# Mutating a minibinder against TIFA

The target is TRAF-interacting protein with FHA domain-containing protein A (TIFA) from Diprotodontia: MSGFEDADTEETLTCFQVTVYHPNQEHNQVFQTLRFFNRERLSSMEVIKFGRSPNLCHYTFQDKQVSRVQFSLQPFKQFNSSVLSFEIKNLSKKTSLLVGNIELGYLNKMDLPGRCIVRFGEYQFLMEKEDGESLEYFETRFVLAPRSLLEERHYGKPVPENGFSSSTLPTEMDENEY

The starting minibinder has 75 residues: GLVIISSEELYDSLKIYFERRGDLEGFERIVRMYRLEDDQNFVFNVGVYNDKEDDPDEYILRKVMREIVERRRRQ

Here is the predicted structure of the unmutated complex.
């Protein structure tokens, strides 16, 4: 079909995958409003908010312990860059936002690494960005984690354990280097 | 050569550029997308003209940055 390529359909889109986990996710419906197995196209001009309030947030969690607006992701461009970047900002006065090993207080912000674990309270999010060509649009995709992201190790297979001890803990060197 | 331009100077010059053209929406888009309200610096290579101008926003940025450099030289 695409002998006539529309510029909007020709460009690949950045895909922002968010793998979510909460220890009570099976018994509480904290992620009930998220649409898993779906790619949602969003404009890069949108500031993407996460929180309890459906009136204020793009993505909501049904949990009174979550602030009305908990944190945001804001797409941006660096000058001379060909890819979309993202800034994460803590919007909660009640809880700190952990981005890898970095703790963000209220209104603190940072550039989001391409792959990192973001946490607040008991919520865990593995955020992974696959770069695309479009600077005008990107996609989100939600995946439910079957177990805590903080305990990820080798897939239950034994490996030589000599360097395994503290080096398998979240040191964040590979995941948080900019 | 390389010239350093602050976000504040770029913001002020872009505001004038877009006001003259009556294009507030374009101004707000660039301010948001390049985070011009944050304190930051932009490195601009004055001696390089990129004849491949695929990004209209970066084209405008380079044009305004060149005007800033020319203004500095006249002072």
């Amino acid at each position: 079909m695409s002998g006539f390529e529309d510029a909007d359909t020709e460009e690949t889109l950045t895909c922002f995958q968010v793998t979510v986990y909460h220890p009570n996710q099976e018994h509480n419906q904290v992620f009930q409003t998220l649409r898993f197995f779906n790619r949602e196209r969003l404009s890069s001009m949108e500031v993407i908010k996460f929180g309890r309030s459906p009136n204020l947030c793009h993505y909501t969690f049904q949990d009174k312990q979550v602030s009305r607006v908990q944190f945001s992701l804001q797409p941006f461009k660096q000058f001379n860059s060909s890819v979309l970047s993202f800034e994460i900002k803590n919007l909660s006065k009640k809880t700190s936002l952990l981005v890898g090993n970095i703790e963000l207080g209220y209104l603190n912000k940072m550039d989001l690494p391409g792959r990192c674990i973001v946490r607040f309270g008991e919520y865990q999010f593995l955020m992974e960005k696959e770069d695309g060509e479009s600077l005008e649009y990107f996609e989100t995709r939600f995946v439910l984690a079957p177990r805590s992201l903080l305990e990820e190790r080798h897939y239950g297979k034994p490996v030589p354990e000599n360097g395994f001890s503290s080096s398998t803990l979240p040191t964040e060197m590979d995941e948080n280097e900019y | 050569g390389l010239v350093i331009i602050s976000s504040e100077e770029l913001y002020d010059s872009l505001k004038i550029y877009f006001e003259r053209r009556g294009d507030l929406e374009g101004f707000e888009r660039i301010v948001r997308m390049y985070r011009l309200e944050d304190d930051q610096n932009f490195v601009f290579n004055v001696g390089v003209y990129n004849d491949k101008e695929d990004d209209p926003d970066e084209y405008i940025l380079r044009k305004v940055m060149r005007e800033i450099v020319e203004r500095r030289r006249r002072q």

All structures and effects on binding described here are computed predictions, not measurements.

The site combines target strands and loops. Binder helix 2 lays Arg29, Arg32 and Met33 against target Met45, and Met33 also reaches target Ser44, Phe76 and Lys77. In the following loop, binder Arg35 forms salt bridges with target Glu87 and Asp111. Target Phe79 sits among binder Tyr34, Phe42 and the helix 4 residues Glu58, Leu61, Arg62 and Met65.

Each candidate is made from, and compared with, the best design so far, called the working design. All mutations are in the binder.

## 1. Phe27 to Tyr, Met33 to Phe, Glu58 to Asp

This candidate ranks lower than the starting design and is dropped. Phe33 keeps the backbone hydrogen bond to target Lys77, but trades target Ser44 and Met45 for Leu84. The shorter Asp58 only grazes target Lys77 and Phe79, whereas Glu58 rests on Phe79 and hydrogen-bonds to the Asn80 backbone.

The pose also shifts, and binder Arg32 loses its hydrogen bonds to target Ser44 and Pro75. Position 27 has no stable contact either way, so the other two mutations are the likelier causes.

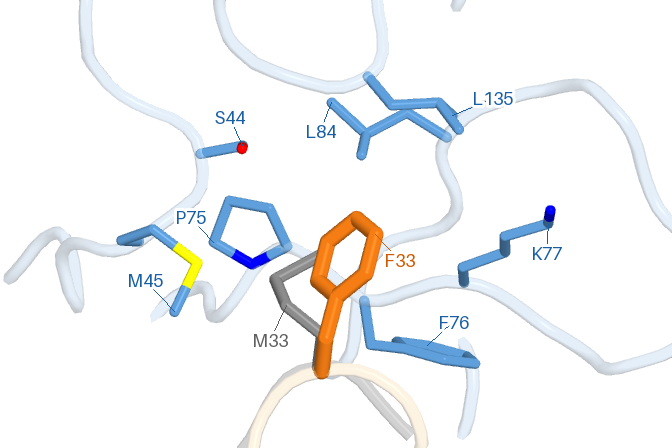
Met33 to Phe, with the old side chain gray, the new one orange, and target residues including Met45, Phe76 and Leu84 blue. Dashes in these pictures mark polar contacts in a single prediction; the text follows the consensus of the predictions, so the two can differ.

## 2. Met33 to Gln, Phe42 to Asp, Glu58 to Leu

The combination comes out far behind in the prediction. It has no reliable pose, so only the old contacts can guide us. Asp42 puts a charge where a ring lay against target Phe79, Leu58 cannot form side-chain hydrogen bonds, and Gln33 brings a polar amide to a packing position. Any of these could contribute.

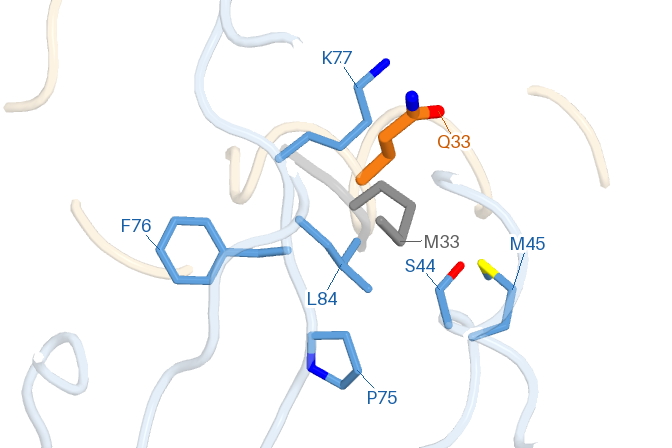
Met33 to Gln, overlaid on the working design's pose near target Met45, Phe76 and Lys77.

## 3. Met33 to Tyr, Asp38 to Tyr

These mutations underperform badly in silico, leaving the binder's placement uncertain. Tyr38 removes a possible repulsion from target Glu87, but also the salt bridge to target Lys109. At position 33, a rigid ring may fit poorly where flexible methionine lies between target Met45 and Phe76.

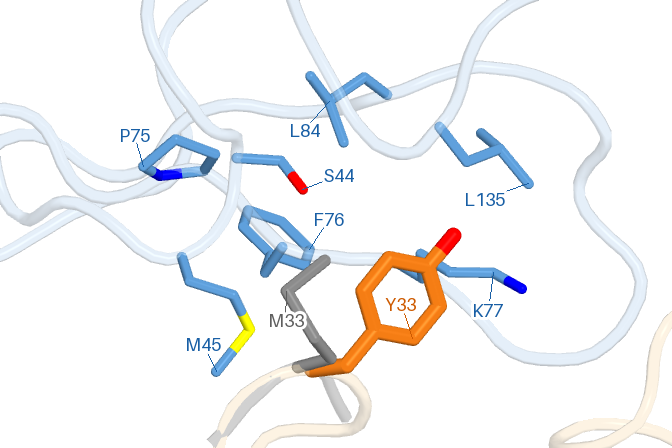
Met33 to Tyr, superimposed on the working design's pose beside target Met45, Phe76 and Leu84.

## 4. Arg29 to Phe, Met33 to Asp, Phe42 to Leu

The candidate ranks far lower, and no dependable complex emerges. Binder Arg29 and Met33 both lean on target Met45, and Phe42 on target Phe79, so both hydrophobic patches change partners at once. Burying the charge of Asp33 is plausibly costly, though its effect is not isolated.

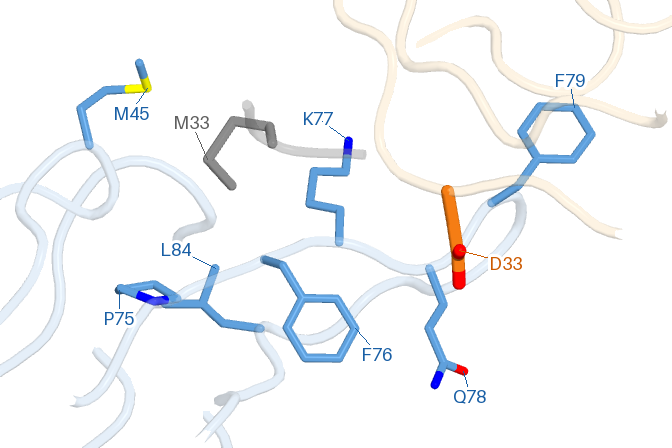
Met33 to Asp, placed on the working design's pose near target Met45, Phe76 and Lys77.

## 5. Tyr49 to Leu

This mutation comes out ahead in the prediction and enters the working design. Neither side chain at this helix 3 position holds a target contact, so the interface does not explain the gain. Leucine favors helices and may steady the binder's fold.

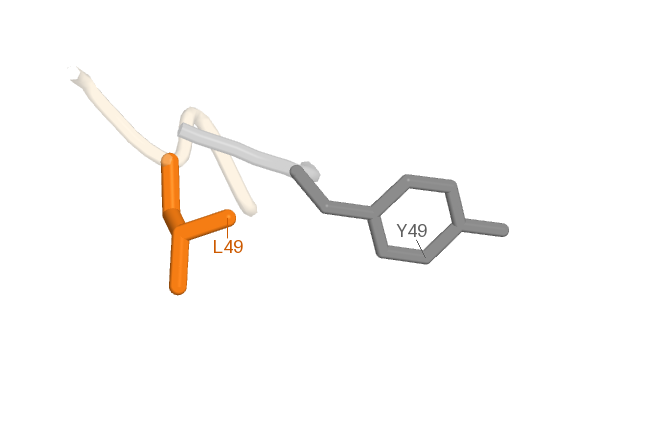
Tyr49 to Leu, with no target residue close enough to draw.

## 6. Glu58 to Ile, Arg62 to Glu, Met65 to Asn

Against the new working design, this candidate falls far behind in the prediction and has no trustworthy pose. All three original residues line the face of helix 4 that meets target Phe79, and Glu58 and Arg62 also hydrogen-bond to target Asn80. Shorter side chains with different charge or polarity probably dismantle that surface.

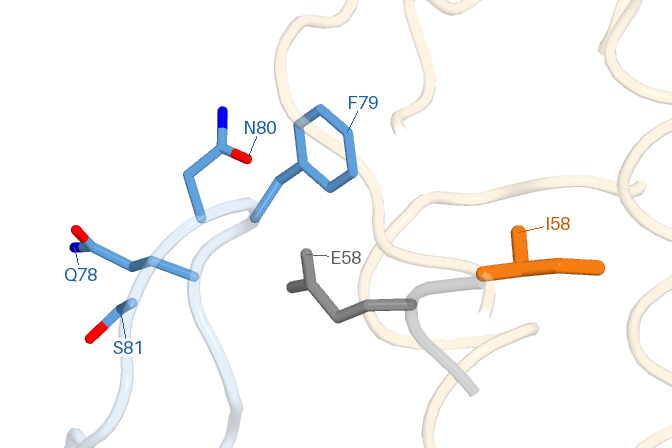
Glu58 to Ile, overlaid on the working design's pose beside target Phe79 and Asn80.

## 7. Met33 to Glu, Arg35 to Met

The pair ranks much lower, with the binding geometry unresolved. Methionine might preserve the packing of binder Arg35 against target Phe76, but cannot replace its salt bridges to target Glu87 and Asp111. Glu33 meanwhile adds a negative charge where an uncharged side chain was packed.

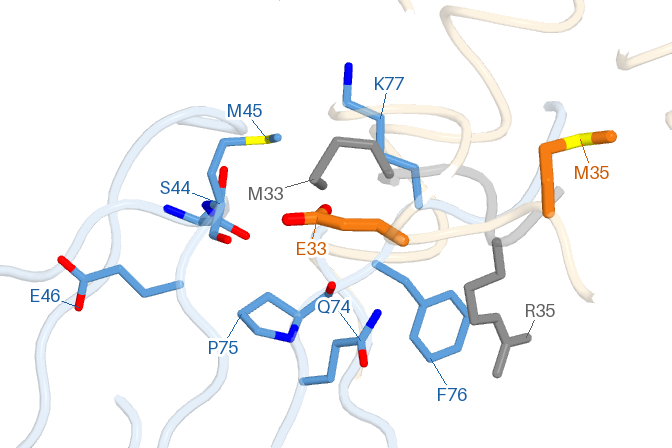
Met33 to Glu and Arg35 to Met, set on the working design's pose near target Met45, Phe76 and Lys77.

## 8. Met33 to Phe

On its own, this mutation underperforms in silico, so Met33 stays. The ring retains target Phe76 and Lys77 and reaches Leu84 and Leu135, but again leaves Ser44 and Met45. The new hydrophobic contacts apparently do not repay that loss, suggesting that shape matters here as well as hydrophobicity.

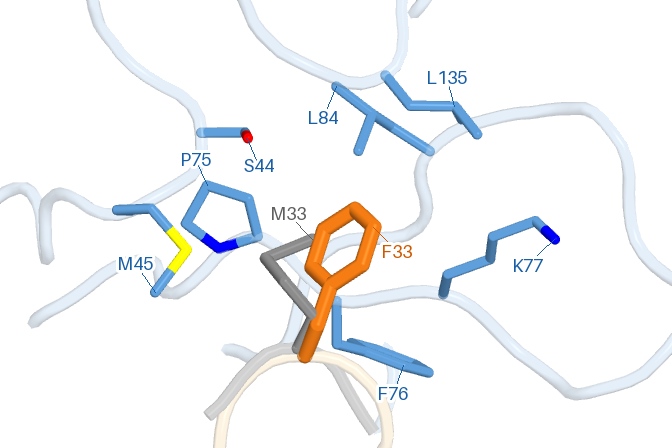
Met33 to Phe among target Ser44, Met45, Phe76, Leu84 and Leu135.

## 9. Arg32 to Ile, Phe42 to His, Glu58 to Asp

This set ranks far below the working design and cannot be placed with confidence. Ile32 lacks the long, hydrogen-bonding side chain with which arginine can reach the backbone of target Met45. Around target Phe79, His42 is more polar than its predecessor and Asp58 is shorter, so both patches may suffer.

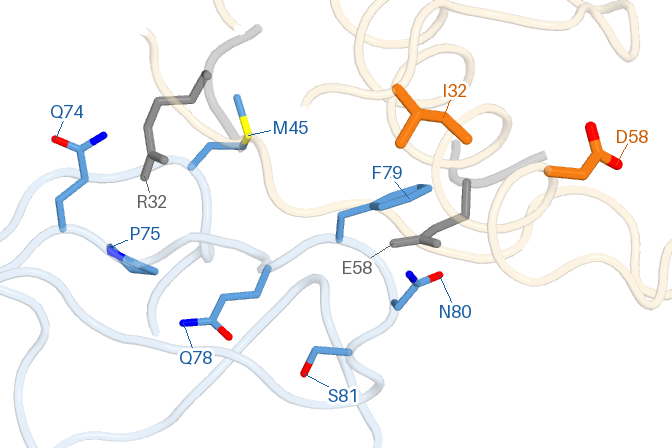
Glu58 to Asp and Arg32 to Ile, overlaid on the working design's pose with target Met45, Pro75, Phe79 and Asn80.

## 10. Lys15 to Glu, Asn50 to Asp, Ile60 to Thr

The prediction puts this candidate far behind, without a credible pose. None of the original residues, in helices 1, 3 and 4, has a lasting target contact, so contacts offer no explanation. Added negative charge or poorer packing within the binder might be responsible.

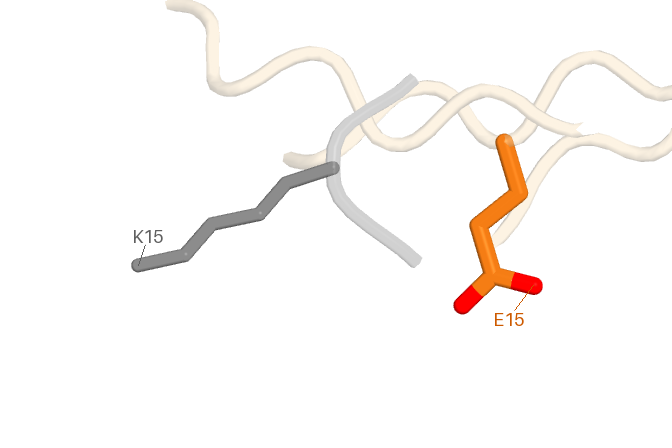
Lys15 to Glu on the working design's pose, with no target residue near enough to show.

## 11. Met33 to Val, Leu61 to Phe

Together these underperform by a wide margin in silico, and the pose is uncertain. Valine is short, branched and less suited to a helix, and may not span target Met45 to Phe76 as methionine does. Phe61 could crowd target Phe79, which binder Leu61 touches.

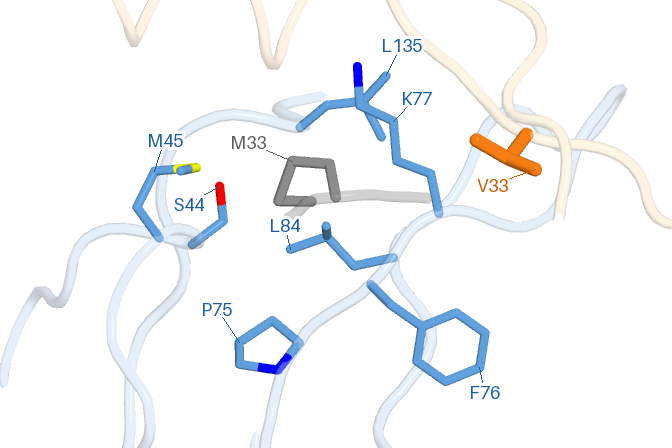
Met33 to Val, superimposed on the working design's pose near target Met45, Phe76 and Lys77.

## 12. Ser13 to Tyr

The candidate ranks about level with the working design and is not adopted. Position 13, in helix 1, has no consistent target contact before or after. Binder Met33 loses its packing against target Met45, which suggests that this contact alone is not decisive.

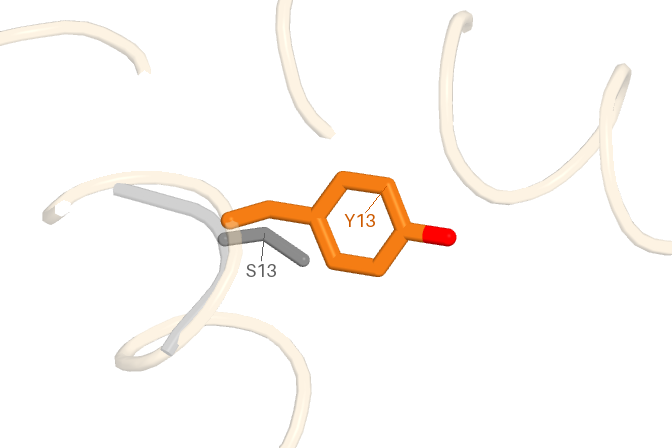
Ser13 to Tyr, with no target residue within drawing range.

## 13. Ile4 to Thr

This candidate outperforms the working design in silico and replaces it. Threonine keeps the branched shape that suits strand 1 while adding polarity. Neither residue engages the target steadily, so the contacts leave the gain unexplained.

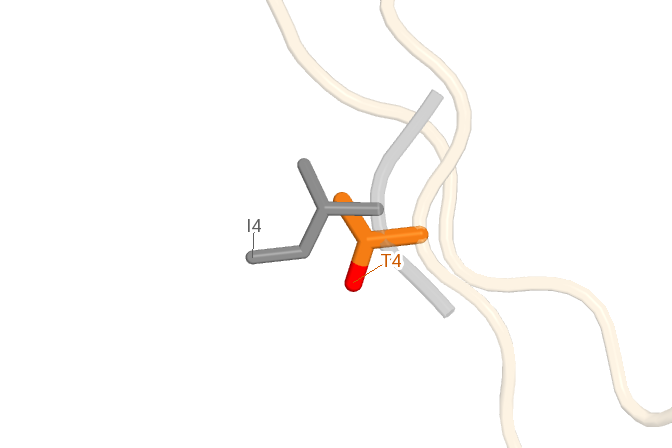
Ile4 to Thr, with no target residue close enough to appear.

## 14. Arg29 to Lys, Tyr59 to Glu, Glu67 to Leu

The candidate ranks higher, and all three mutations carry forward. Lys29 still rests against target Met45 and adds a salt bridge to target Glu136. Positions 59 and 67, in helix 4, have no stable target contacts in either form.

Elsewhere, binder Phe44 gains contact with target Phe79 as binder Tyr34 loses it. Binder Asp57 takes over a salt bridge to target Lys77 from Glu58, while approaching the like-charged target Glu136. The Lys29 bridge is a plausible contributor, but no mutation can be credited individually.

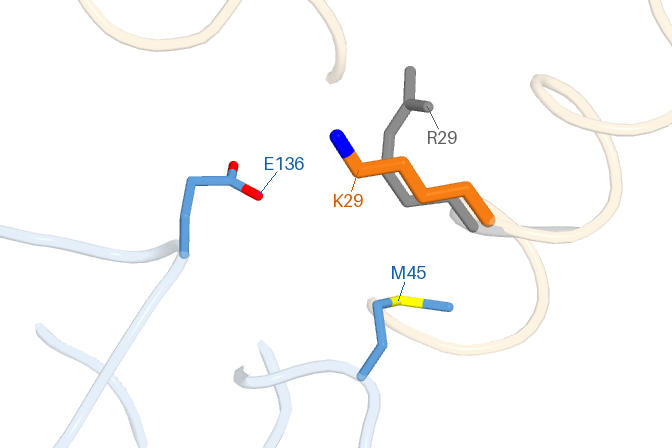
Arg29 to Lys beside target Met45 and Glu136.

## 15. Phe18 to Ala, Asp54 to Pro

This pair comes out ahead in the prediction and is kept. Neither position, in helix 1 and a loop respectively, makes a persistent target contact before or after. However, binder Val48 now meets target Phe79 while Leu61 lets go. Proline may stiffen the loop, or the smaller alanine may let the helices settle differently.

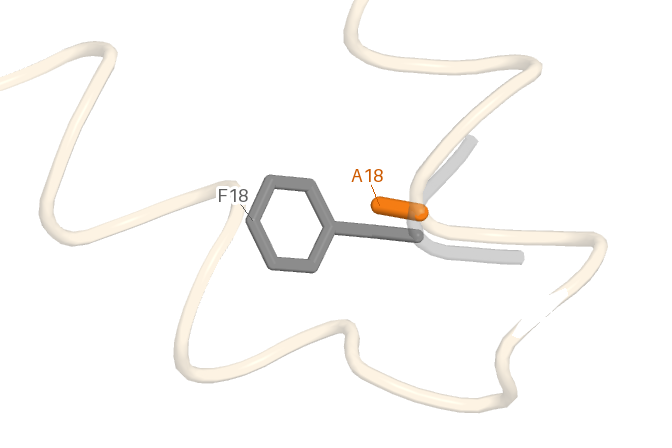
Phe18 to Ala, with no target residue near enough to draw.

## What the target wants from a binder

Candidate 15 is the best design overall and ranks far higher than the start: GLVTISSEELYDSLKIYAERRGDLEGFEKIVRMYRLEDDQNFVFNVGVLNDKEPDPDEEILRKVMRLIVERRRRQ

It carries Ile4 to Thr, Phe18 to Ala, Arg29 to Lys, Tyr49 to Leu, Asp54 to Pro, Tyr59 to Glu and Glu67 to Leu, and its interface is predicted with confidence.

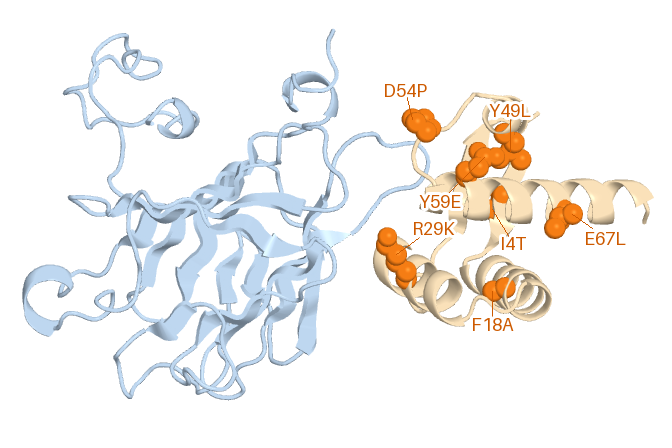
The final complex, with the target pale blue, the binder pale orange and side chains that differ from the start as orange spheres.

The predictions favor enclosing target Phe79 with aromatic and aliphatic groups, here from binder Tyr34, Phe42, Phe44, Val48 and Met65. The long polar side chains of Glu58 and Arg62 complete that pocket, and both residues hydrogen-bond to target Asn80. In helix 2, the favored arrangement has flexible Met33 between target Met45 and Phe76, with Arg32 bonding to the target backbone.

Complementary charges surround these patches. Binder Lys29 pairs with target Glu136, binder Arg35 with target Glu87 and Asp111, binder Asp38 with target Lys109, and binder Asp55 and Asp57 with target Lys77.

Every candidate that replaces Met33 ranks lower, although only phenylalanine is tested alone. Combined mutations also argue against shortening the side chains around target Phe79 or removing the salt bridges of binder Arg35 and Asp38. Overall, the predictions favor preserving this interface and varying positions outside it, where most retained mutations lie, though changes there can also be very costly.